A nanobody against a DUF4258 domain-containing protein: interface notes, step by step

The target is a DUF4258 domain-containing protein from Hydrogenophilales, and the sequence shown may be only one domain of it. The binder is a nanobody of 120 residues. Nobody has measured binding here: the structures and the effects described below all come from a structure prediction model.

Target sequence: MIGRDMAKSSKKQIEQQIRERALNTANILLTDHARKRMRERRITLAVVYDVLRKGILVREPEPGLRHEALECRMERYVEGRDIAVVVAFEMDTTGLPVITVMDI

Starting nanobody: QVQLQESGGGLVQAGGSLRLSCAASGRTSGLSQMAWFRQTPGKEREFVAAISMGSGNTLYADSVKGRLTISRGNAKNTVSLQMNVLKPDDTAVYYCAAIVRRDPDLLIYWGQGTQVTVSS

A model of the two together, with the target as the first chain:
């Protein structure tokens, strides 16, 4: 594609932005719910970082059950598990609030 | 509290165009993004497009790329959705959404929806 196109598919653009933001751990903001889910599922911060940095965004952004903004689910096979990390995505910020984590 | 009012829905023939508008009012401090979702009976709401109210950067679902355009309106806290080359599959209730930062939370507020019907 020549140049920038504001109308292009956003899944690849969002995926790339999440990966880039996740390189700085200060951008990864764990909600209380996410921390609880990490304990319940025994998912470590190292795994969360790996999923956000190297995972894929398969689904379009969704409204979350907790009425979070645009929720984006990053997915990756890590340490014998298929893991998803859901973040609230915002275009003009570097923050990545982690909404929940799960085995898929 | 944020209130959203959609307008511009209606009936249009396939191949036609329609322009939706949405205005956010109330406690809009922290309004960061506005978006459109759509819903057909029996299915969950589907993302259509979003725009940053600060930068104007946009996001689009693959299914609407190239046909639908989200933009900020002339009035404060408004967005529009230009819908071109409409197909019967675009028939849905279209919901405006406002994403408002209330640190540490991001909250989403919804409009009541406007019906778009595309006849063949």
């Amino acid at each position: 594609m020549i140049g920038r196109d504001m109308a292009k598919s956003s899944k690849k653009q969002i995926e790339q932005q999440i990966r880039e933001r996740a390189l700085n751990t200060a951008n990864i903001l764990l909600t209380d719910h996410a921390r609880k889910r990490m304990r319940e599922r025994r998912i470590t911060l190292a795994v969360v970082y790996d999923v956000l940095r190297k995972g894929i965004l398969v689904r379009e952004p969704e409204p979350g059950l907790r009425h979070e903004a645009l929720e984006c689910r990053m997915e990756r096979y890590v340490e014998g598990r298929d893991i998803a990390v859901v973040v609230a995505f915002e275009m003009d910020t570097t923050g990545l609030p982690v909404i929940t984590v799960m085995d898929i | 509290q944020v209130q959203l009012q959609e307008s511009g829905g209606g009936l249009v023939q396939a191949g036609g165009s329609l322009r939706l508008s949405c205005a956010a009012s109330g406690r809009t401090s922290g309004l960061s993004q506005m978006a459109w979702f759509r819903q057909t009976p029996g299915k969950e709401r589907e993302f259509v497009a979003a725009i940053s109210m600060g930068s104007g950067n946009t996001l689009y679902a693959d299914s609407v790329k190239g046909r639908l355009t989200i933009s900020r309106g002339n009035a404060k806290n408004t967005v529009s959705l230009q819908m071109n080359v409409l197909k019967p599959d675009d028939t849905a209730v279209y919901y405006c959404a406002a994403i408002v930062r209330r640190d540490p939370d991001l909250l989403i507020y919804w409009g009541q929806g406007t019906q778009v019907t595309v006849s063949s």

In its modelled pose, the starting design covers a surface built from three parts of the target: a helix carrying Ser10, Lys11 and Ile14, a stretch around Glu90, Met91 and Asp92, and a loop region running from Glu60 to Leu70. The first two CDRs work mostly on the Glu90 to Asp92 stretch. Binder Ser32 hydrogen-bonds to Glu90, binder Ser52 and Ser55 hydrogen-bond to Asp92, and binder Leu59 fills a nonpolar spot between Ser10, Ile14 and Met91. Framework residues contribute too: Asp62 forms a salt bridge with target Lys11, while Phe37, Phe47 and Trp110 lie against the target's prolines and Leu70. CDR3 reaches His67, Ala69 and Glu90 through Ile99, Arg101, Leu106 and Ile108.

Each step below mutates the best design so far, called the reference. A mutation is carried forward only if the new design is predicted to be better than the reference.

Step 1. Affinity class for L106Y: compromised, by prediction. The reference stays the starting design. Leu106 sits in CDR3, where its nonpolar side chain rests against target Ala69 and Glu90. With Tyr106 the model does not settle on a trustworthy placement, so there are no new contacts to read. The old contacts alone do not explain the loss, since a tyrosine could in principle cover the same two residues.

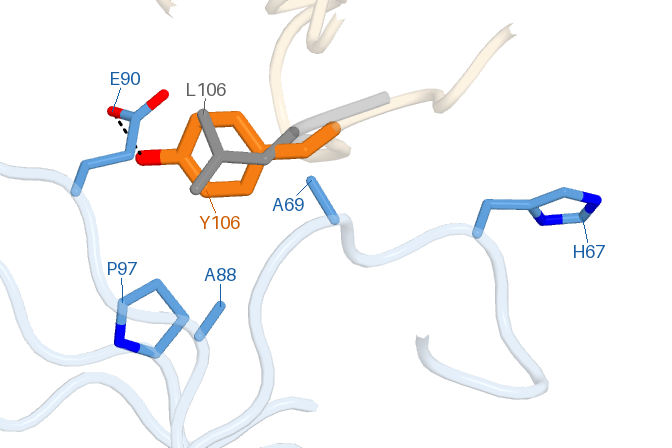
L106Y in CDR3, with the old side chain in gray, the new one in orange and target residues His67, Ala69, Ala88, Glu90 and Pro97 in blue. In every panel, a dashed line is a polar contact in that particular model; some don't hold up in repeat predictions, and the text doesn't count them.

Step 2. The double mutant L59S and I108T should bind the target far less avidly than the reference, according to the model, and it is dropped. Leu59, at the end of CDR2, packs against target Ser10, Ile14 and Met91. Ile108, in CDR3, packs on His67 and also pairs with it backbone to backbone. Neither replacement can be placed with confidence. Both mutations exchange a nonpolar side chain for a smaller, more polar one, which probably weakens the nonpolar contact, but the pair cannot be separated.

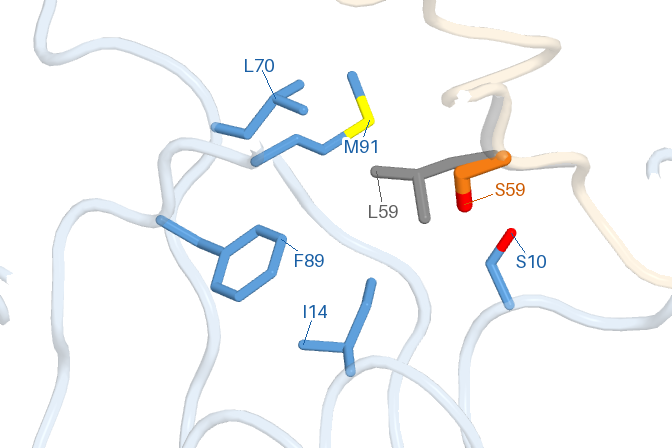
L59S laid onto the reference's pose, with target residues Ser10, Ile14, Leu70, Phe89 and Met91.

Step 3. When A50K and L107I are introduced into the reference together, predicted binding to the target declines sharply. The reference is unchanged. Ala50, in CDR2, only grazes target Leu70 and Met91, and Leu107, in CDR3, has a similarly light contact with His67. Neither new side chain gets a reliable position. Lysine is much larger than alanine and carries a charge, so it may fit poorly beside these nonpolar neighbors, though L107I could share the blame.

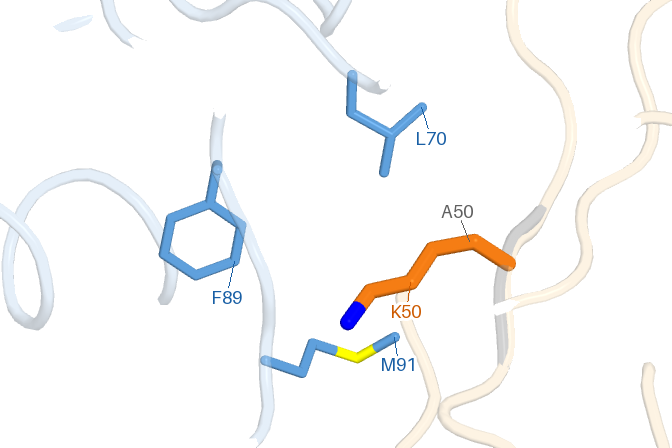
A50K laid onto the reference's pose, with target residues Leu70, Phe89 and Met91.

Step 4. The short version for T58H with I108D: likely much worse binding, and the reference stands. Thr58, in CDR2, makes slight contact with target Gln13 and Met91. Ile108 again gives up its packing on His67, this time for a charged side chain. The model offers no dependable pose for either new residue. Aspartate cannot replace isoleucine's nonpolar contact, which is a plausible cause, but T58H came along with it.

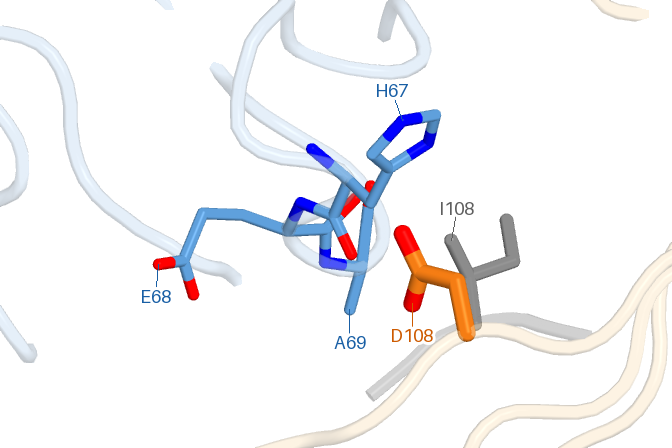
I108D laid onto the reference's pose, with target residues His67, Glu68 and Ala69.

Step 5. Affinity class for L107R: improved, by prediction. This design becomes the new reference. Leu107 had only a light contact with target His67, and Arg107 has an equally light one with Glu68. Next door, Ile108 now packs on Glu68 and Ala69 as well, while Ile99 lets go of Ala69. Arginine's positive charge near the negative Glu68 is a likely reason for the gain, although the modelled contact here is still weak.

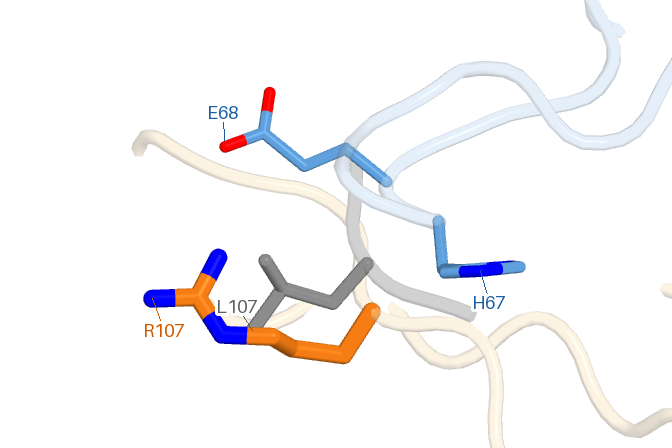
L107R in CDR3, with target residues His67 and Glu68.

Step 6. The mutant carrying I51V and L106N should bind the target far less avidly than the reference, in the model's estimate. It is not kept. Ile51, in CDR2, lies at the edge of the contact with target Met91, and Leu106 packs on Glu90. Both replacements lack a believable placement. Asparagine is polar where leucine was nonpolar, which may cost packing in CDR3, but the effect of I51V cannot be ruled out.

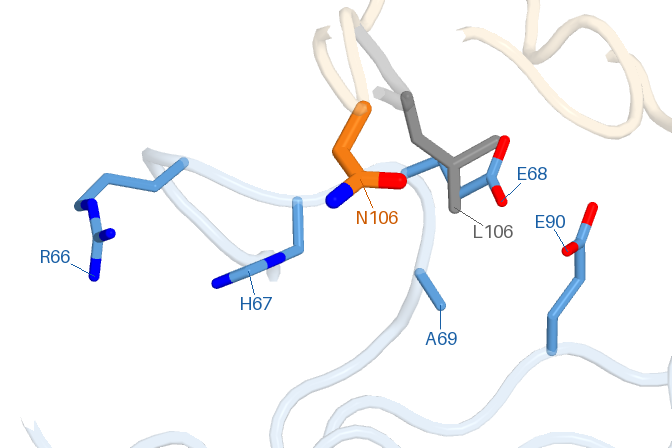
L106N in CDR3, with target residues Arg66, His67, Glu68, Ala69 and Glu90.

Step 7. When N57Q and L106G are introduced into the reference, predicted binding to the target falls steeply, so the reference remains. Asn57, in CDR2, hydrogen-bonds to target Asp92; Gln57 packs on Met91 instead. Leu106 loses its contact with Glu90, and Gly106 pairs with Glu68 through its backbone. The whole pose shifts as well. Glycine has no side chain to cover Glu90, a probable part of the loss, though the lost bond to Asp92 may matter just as much.

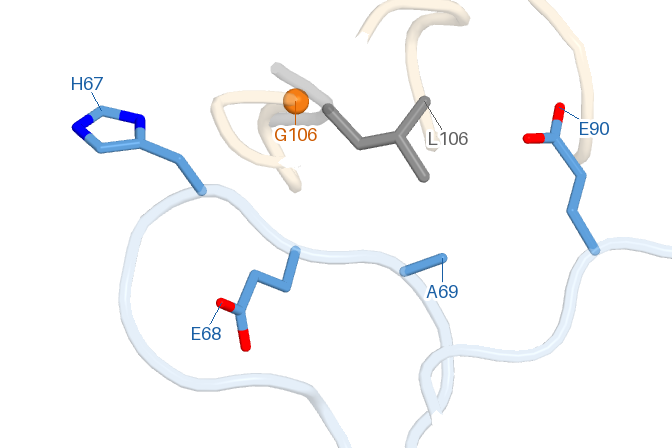
L106G in CDR3, with target residues His67, Glu68, Ala69 and Glu90.

Step 8. The short version for A50E with N57Y: likely much worse binding. The reference does not change. Ala50 lightly touches target Met91, and Asn57 holds its hydrogen bond to Asp92. In the mutant, neither residue is positioned with any certainty. Both new side chains are far larger than the ones they replace, so crowding in CDR2 is a reasonable suspicion, with no way to tell which mutation does more harm.

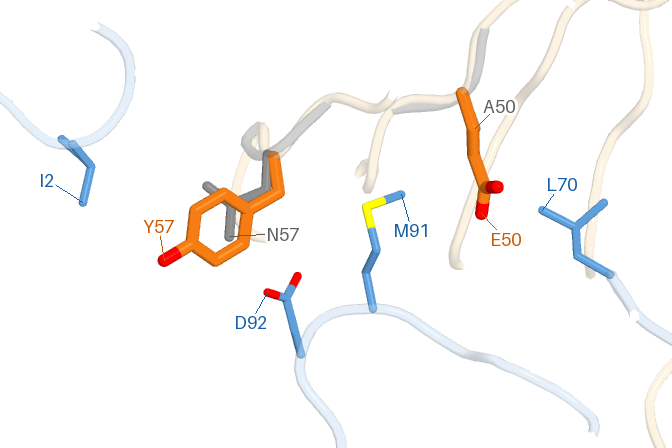
A50E and N57Y laid onto the reference's pose, with target residues Ile2, Leu70, Met91 and Asp92.

Step 9. Affinity class for A50T: heavily compromised, by prediction. The reference is retained. This mutation is tested alone, so the result belongs to position 50. Ala50 has only slight contact with target Met91, yet the model cannot place Thr50 convincingly. Threonine is just a little larger and more polar than alanine, which suggests that this spot tolerates little change, even though its direct contact is small.

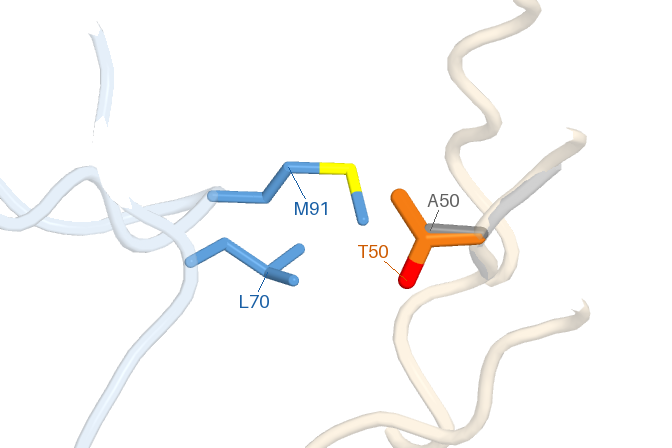
A50T laid onto the reference's pose, with target residues Leu70 and Met91.

Step 10. The mutant with I51V and S52K should bind the target far less avidly than the reference, as modelled, and is set aside. Ile51 touches target Met91 lightly. Ser52 does more, packing on Met91 and hydrogen-bonding to Asp92. Neither new residue has a secure pose. A lysine near Asp92 looks attractive on charge alone, so the contacts do not explain the result; lysine's much greater length may be the problem.

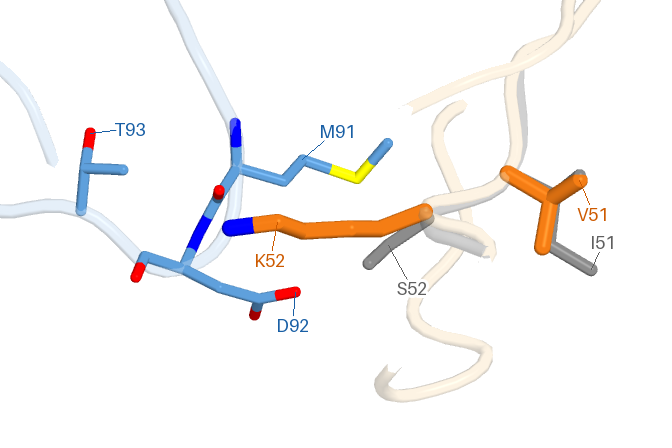
I51V and S52K laid onto the reference's pose, with target residues Met91, Asp92 and Thr93.

Step 11. When S55A and I108M are introduced into the reference, predicted binding to the target improves, and the double mutant becomes the new reference. Ser55, in CDR2, hydrogen-bonded to target Asp92; Ala55 still does so, now through its backbone. Ile108 packed on Pro63, His67, Glu68 and Ala69. Met108 keeps all of these but His67 and adds Leu70, while Leu106 regains Ala69. Methionine's long, nonpolar side chain probably suits this patch, but the gain belongs to the pair.

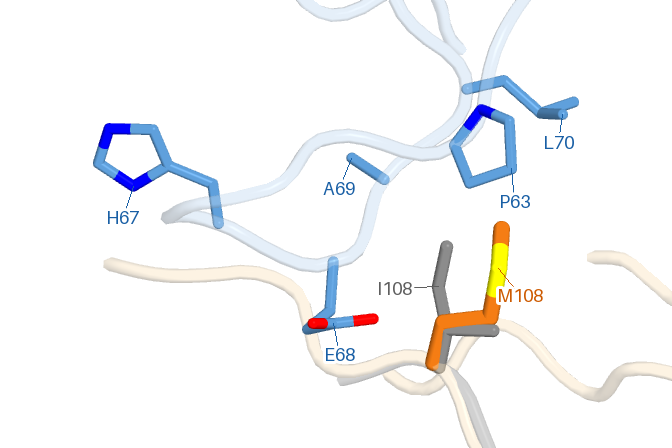
I108M in CDR3, with target residues Pro63, His67, Glu68, Ala69 and Leu70.

Step 12. The short version for A55T with L106I: likely worse binding, so the reference holds. Thr55 hydrogen-bonds to target Asp92 and packs on it, which on paper is more contact than Ala55 made. In CDR3, Ile106 keeps Glu90 but loses Ala69, and Met108 loses Leu70. The thinner nonpolar contact in CDR3 is the likelier cause, though the two mutations were not tested apart.

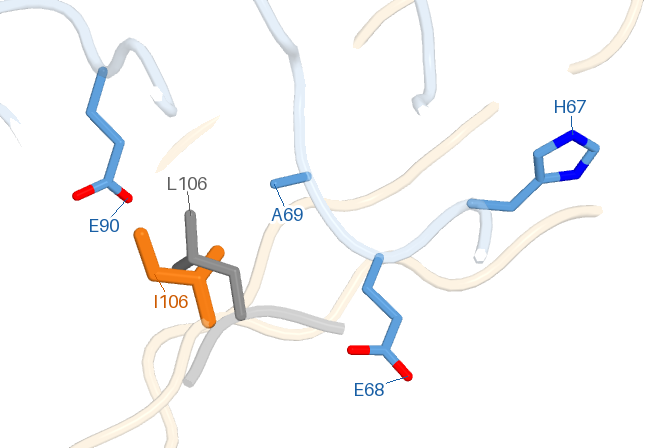
L106I in CDR3, with target residues His67, Glu68, Ala69 and Glu90.

Step 13. Affinity class for S32E with R101N: heavily compromised, by prediction. Nothing is carried forward. Ser32, in CDR1, hydrogen-bonds to target Glu90, and Arg101, in CDR3, forms a salt bridge with the same residue. Neither replacement yields a pose worth trusting. Glu32 would bring a negative charge toward a negative one, a likely source of repulsion, while Asn101 gives up the positive charge that balanced it.

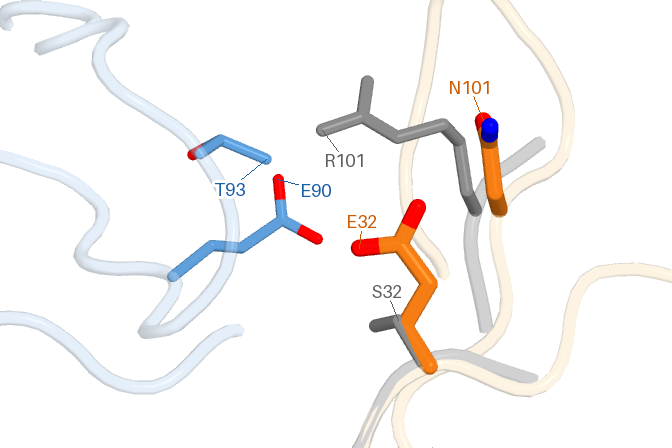
S32E and R101N laid onto the reference's pose, with target residues Glu90 and Thr93.

Step 14. The mutant with D105L and L106Y should bind the target more avidly than the reference, by the model's reckoning, and it takes over as the reference. Asp105 had no steady contact with the target; Leu105 packs on His67 and Pro97. Tyr106 keeps Ala69 and Glu90 and adds Ala88. Binder Gln33 gains a hydrogen bond to the backbone of Phe89, while Arg101 loses its salt bridge with Glu90 and Met108 loses Leu70. The added nonpolar contact may outweigh those losses. L106Y did poorly alone in step 1, but other residues have changed since then, so D105L cannot be named as the rescuer.

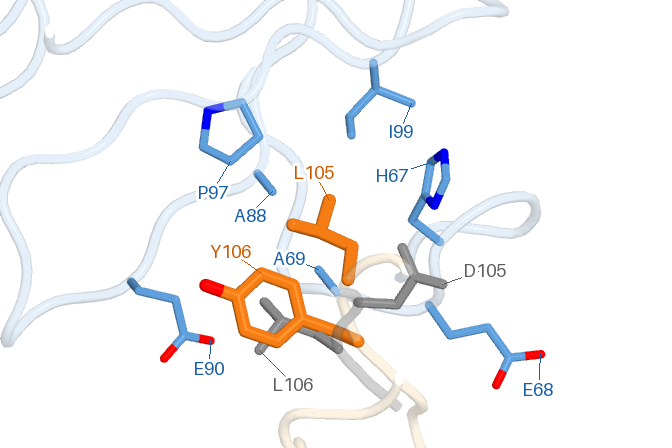
D105L and L106Y in CDR3, with target residues His67, Glu68, Ala69, Ala88, Glu90, Pro97 and Ile99.

Step 15. When S32G and L59F are introduced into the reference, predicted binding to the target drops severely, and the reference is kept. Ser32 hydrogen-bonds to target Glu90, a bond that glycine, with no side chain, cannot make in the same way. Leu59 packs on Ser10, Ile14, Phe89 and Met91. The model finds no firm position for either new residue. The lost polar partner for Glu90 may contribute, as may the larger phenylalanine.

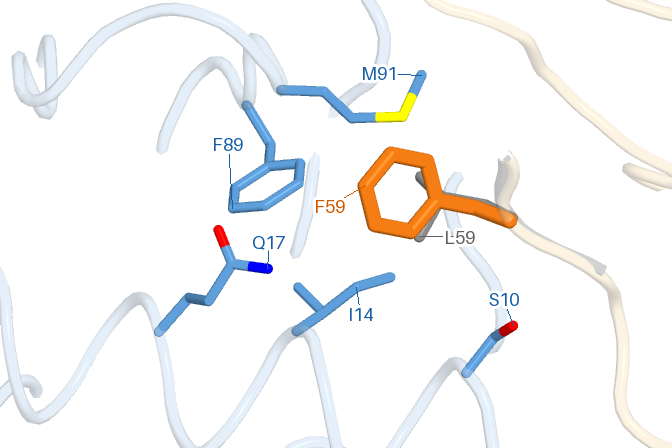
L59F laid onto the reference's pose, with target residues Ser10, Ile14, Gln17, Phe89 and Met91.

Step 16. The short version for G54R with L59F: likely much worse binding, and the reference stays in place. Gly54, in CDR2, only brushes target Asp92, and Leu59 sits in the same nonpolar spot as before. Both new side chains are left without a credible pose. Arginine's charge could suit Asp92, yet no such contact can be read. Phenylalanine is nonpolar like leucine but bulkier, so a tight fit at position 59 is one possible reason.

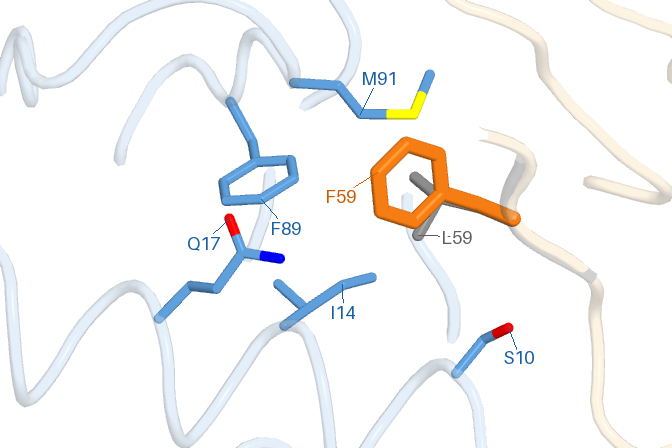
L59F laid onto the reference's pose, with target residues Ser10, Ile14, Gln17, Phe89 and Met91.

The best design overall is the one from step 14. It differs from the start by S55A, D105L, L106Y, L107R and I108M, and is predicted to bind far better than the starting design. In its modelled complex, Arg107 now forms a full salt bridge with target Glu68.

Final nanobody: QVQLQESGGGLVQAGGSLRLSCAASGRTSGLSQMAWFRQTPGKEREFVAAISMGAGNTLYADSVKGRLTISRGNAKNTVSLQMNVLKPDDTAVYYCAAIVRRDPLYRMYWGQGTQVTVSS

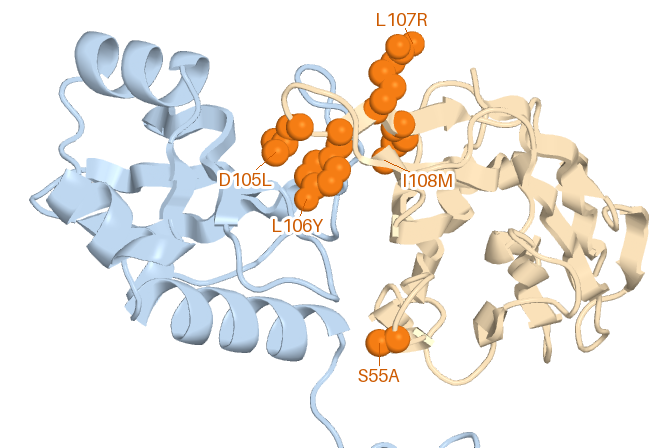
The whole final complex, with the target in pale blue, the binder in pale orange and the side chains that differ from the start as orange spheres.

What this target wants from a binder

The predictions favor a CDR3 that offers nonpolar side chains and one positive charge. Position 108 favors a nonpolar residue: methionine is in the best design, while threonine and aspartate each appear in much weaker pairs. Position 107 favors arginine, facing Glu68, and this is the clearest gain because L107R was tested alone. Leucine at 105 and tyrosine at 106 do well together against His67, Ala69, Ala88, Glu90 and Pro97. Tyrosine at 106 is not a safe choice in every background, however, and asparagine, glycine and isoleucine there all came in weaker pairs.

In CDR2, the predictions favor keeping Ala50, since even threonine alone is costly. They also favor leucine at 59, against Ser10, Ile14, Phe89 and Met91; serine and phenylalanine both did badly there, though always in company. Ser52 and Asn57 supply small polar side chains for Asp92, and their larger replacements appeared only in failing pairs. At 55, alanine is enough, because its backbone makes the bond to Asp92.

In CDR1, a small polar residue such as Ser32 suits Glu90, and a negative charge there is best avoided. Arg101 is harder to judge: the best design no longer shows its salt bridge, yet R101N was part of a poor pair. The framework contacts, with Phe37, Phe47 and Trp110 on the loop around Pro63 and Asp62 on Lys11, were never mutated. They look worth keeping, but their importance is untested even in the model.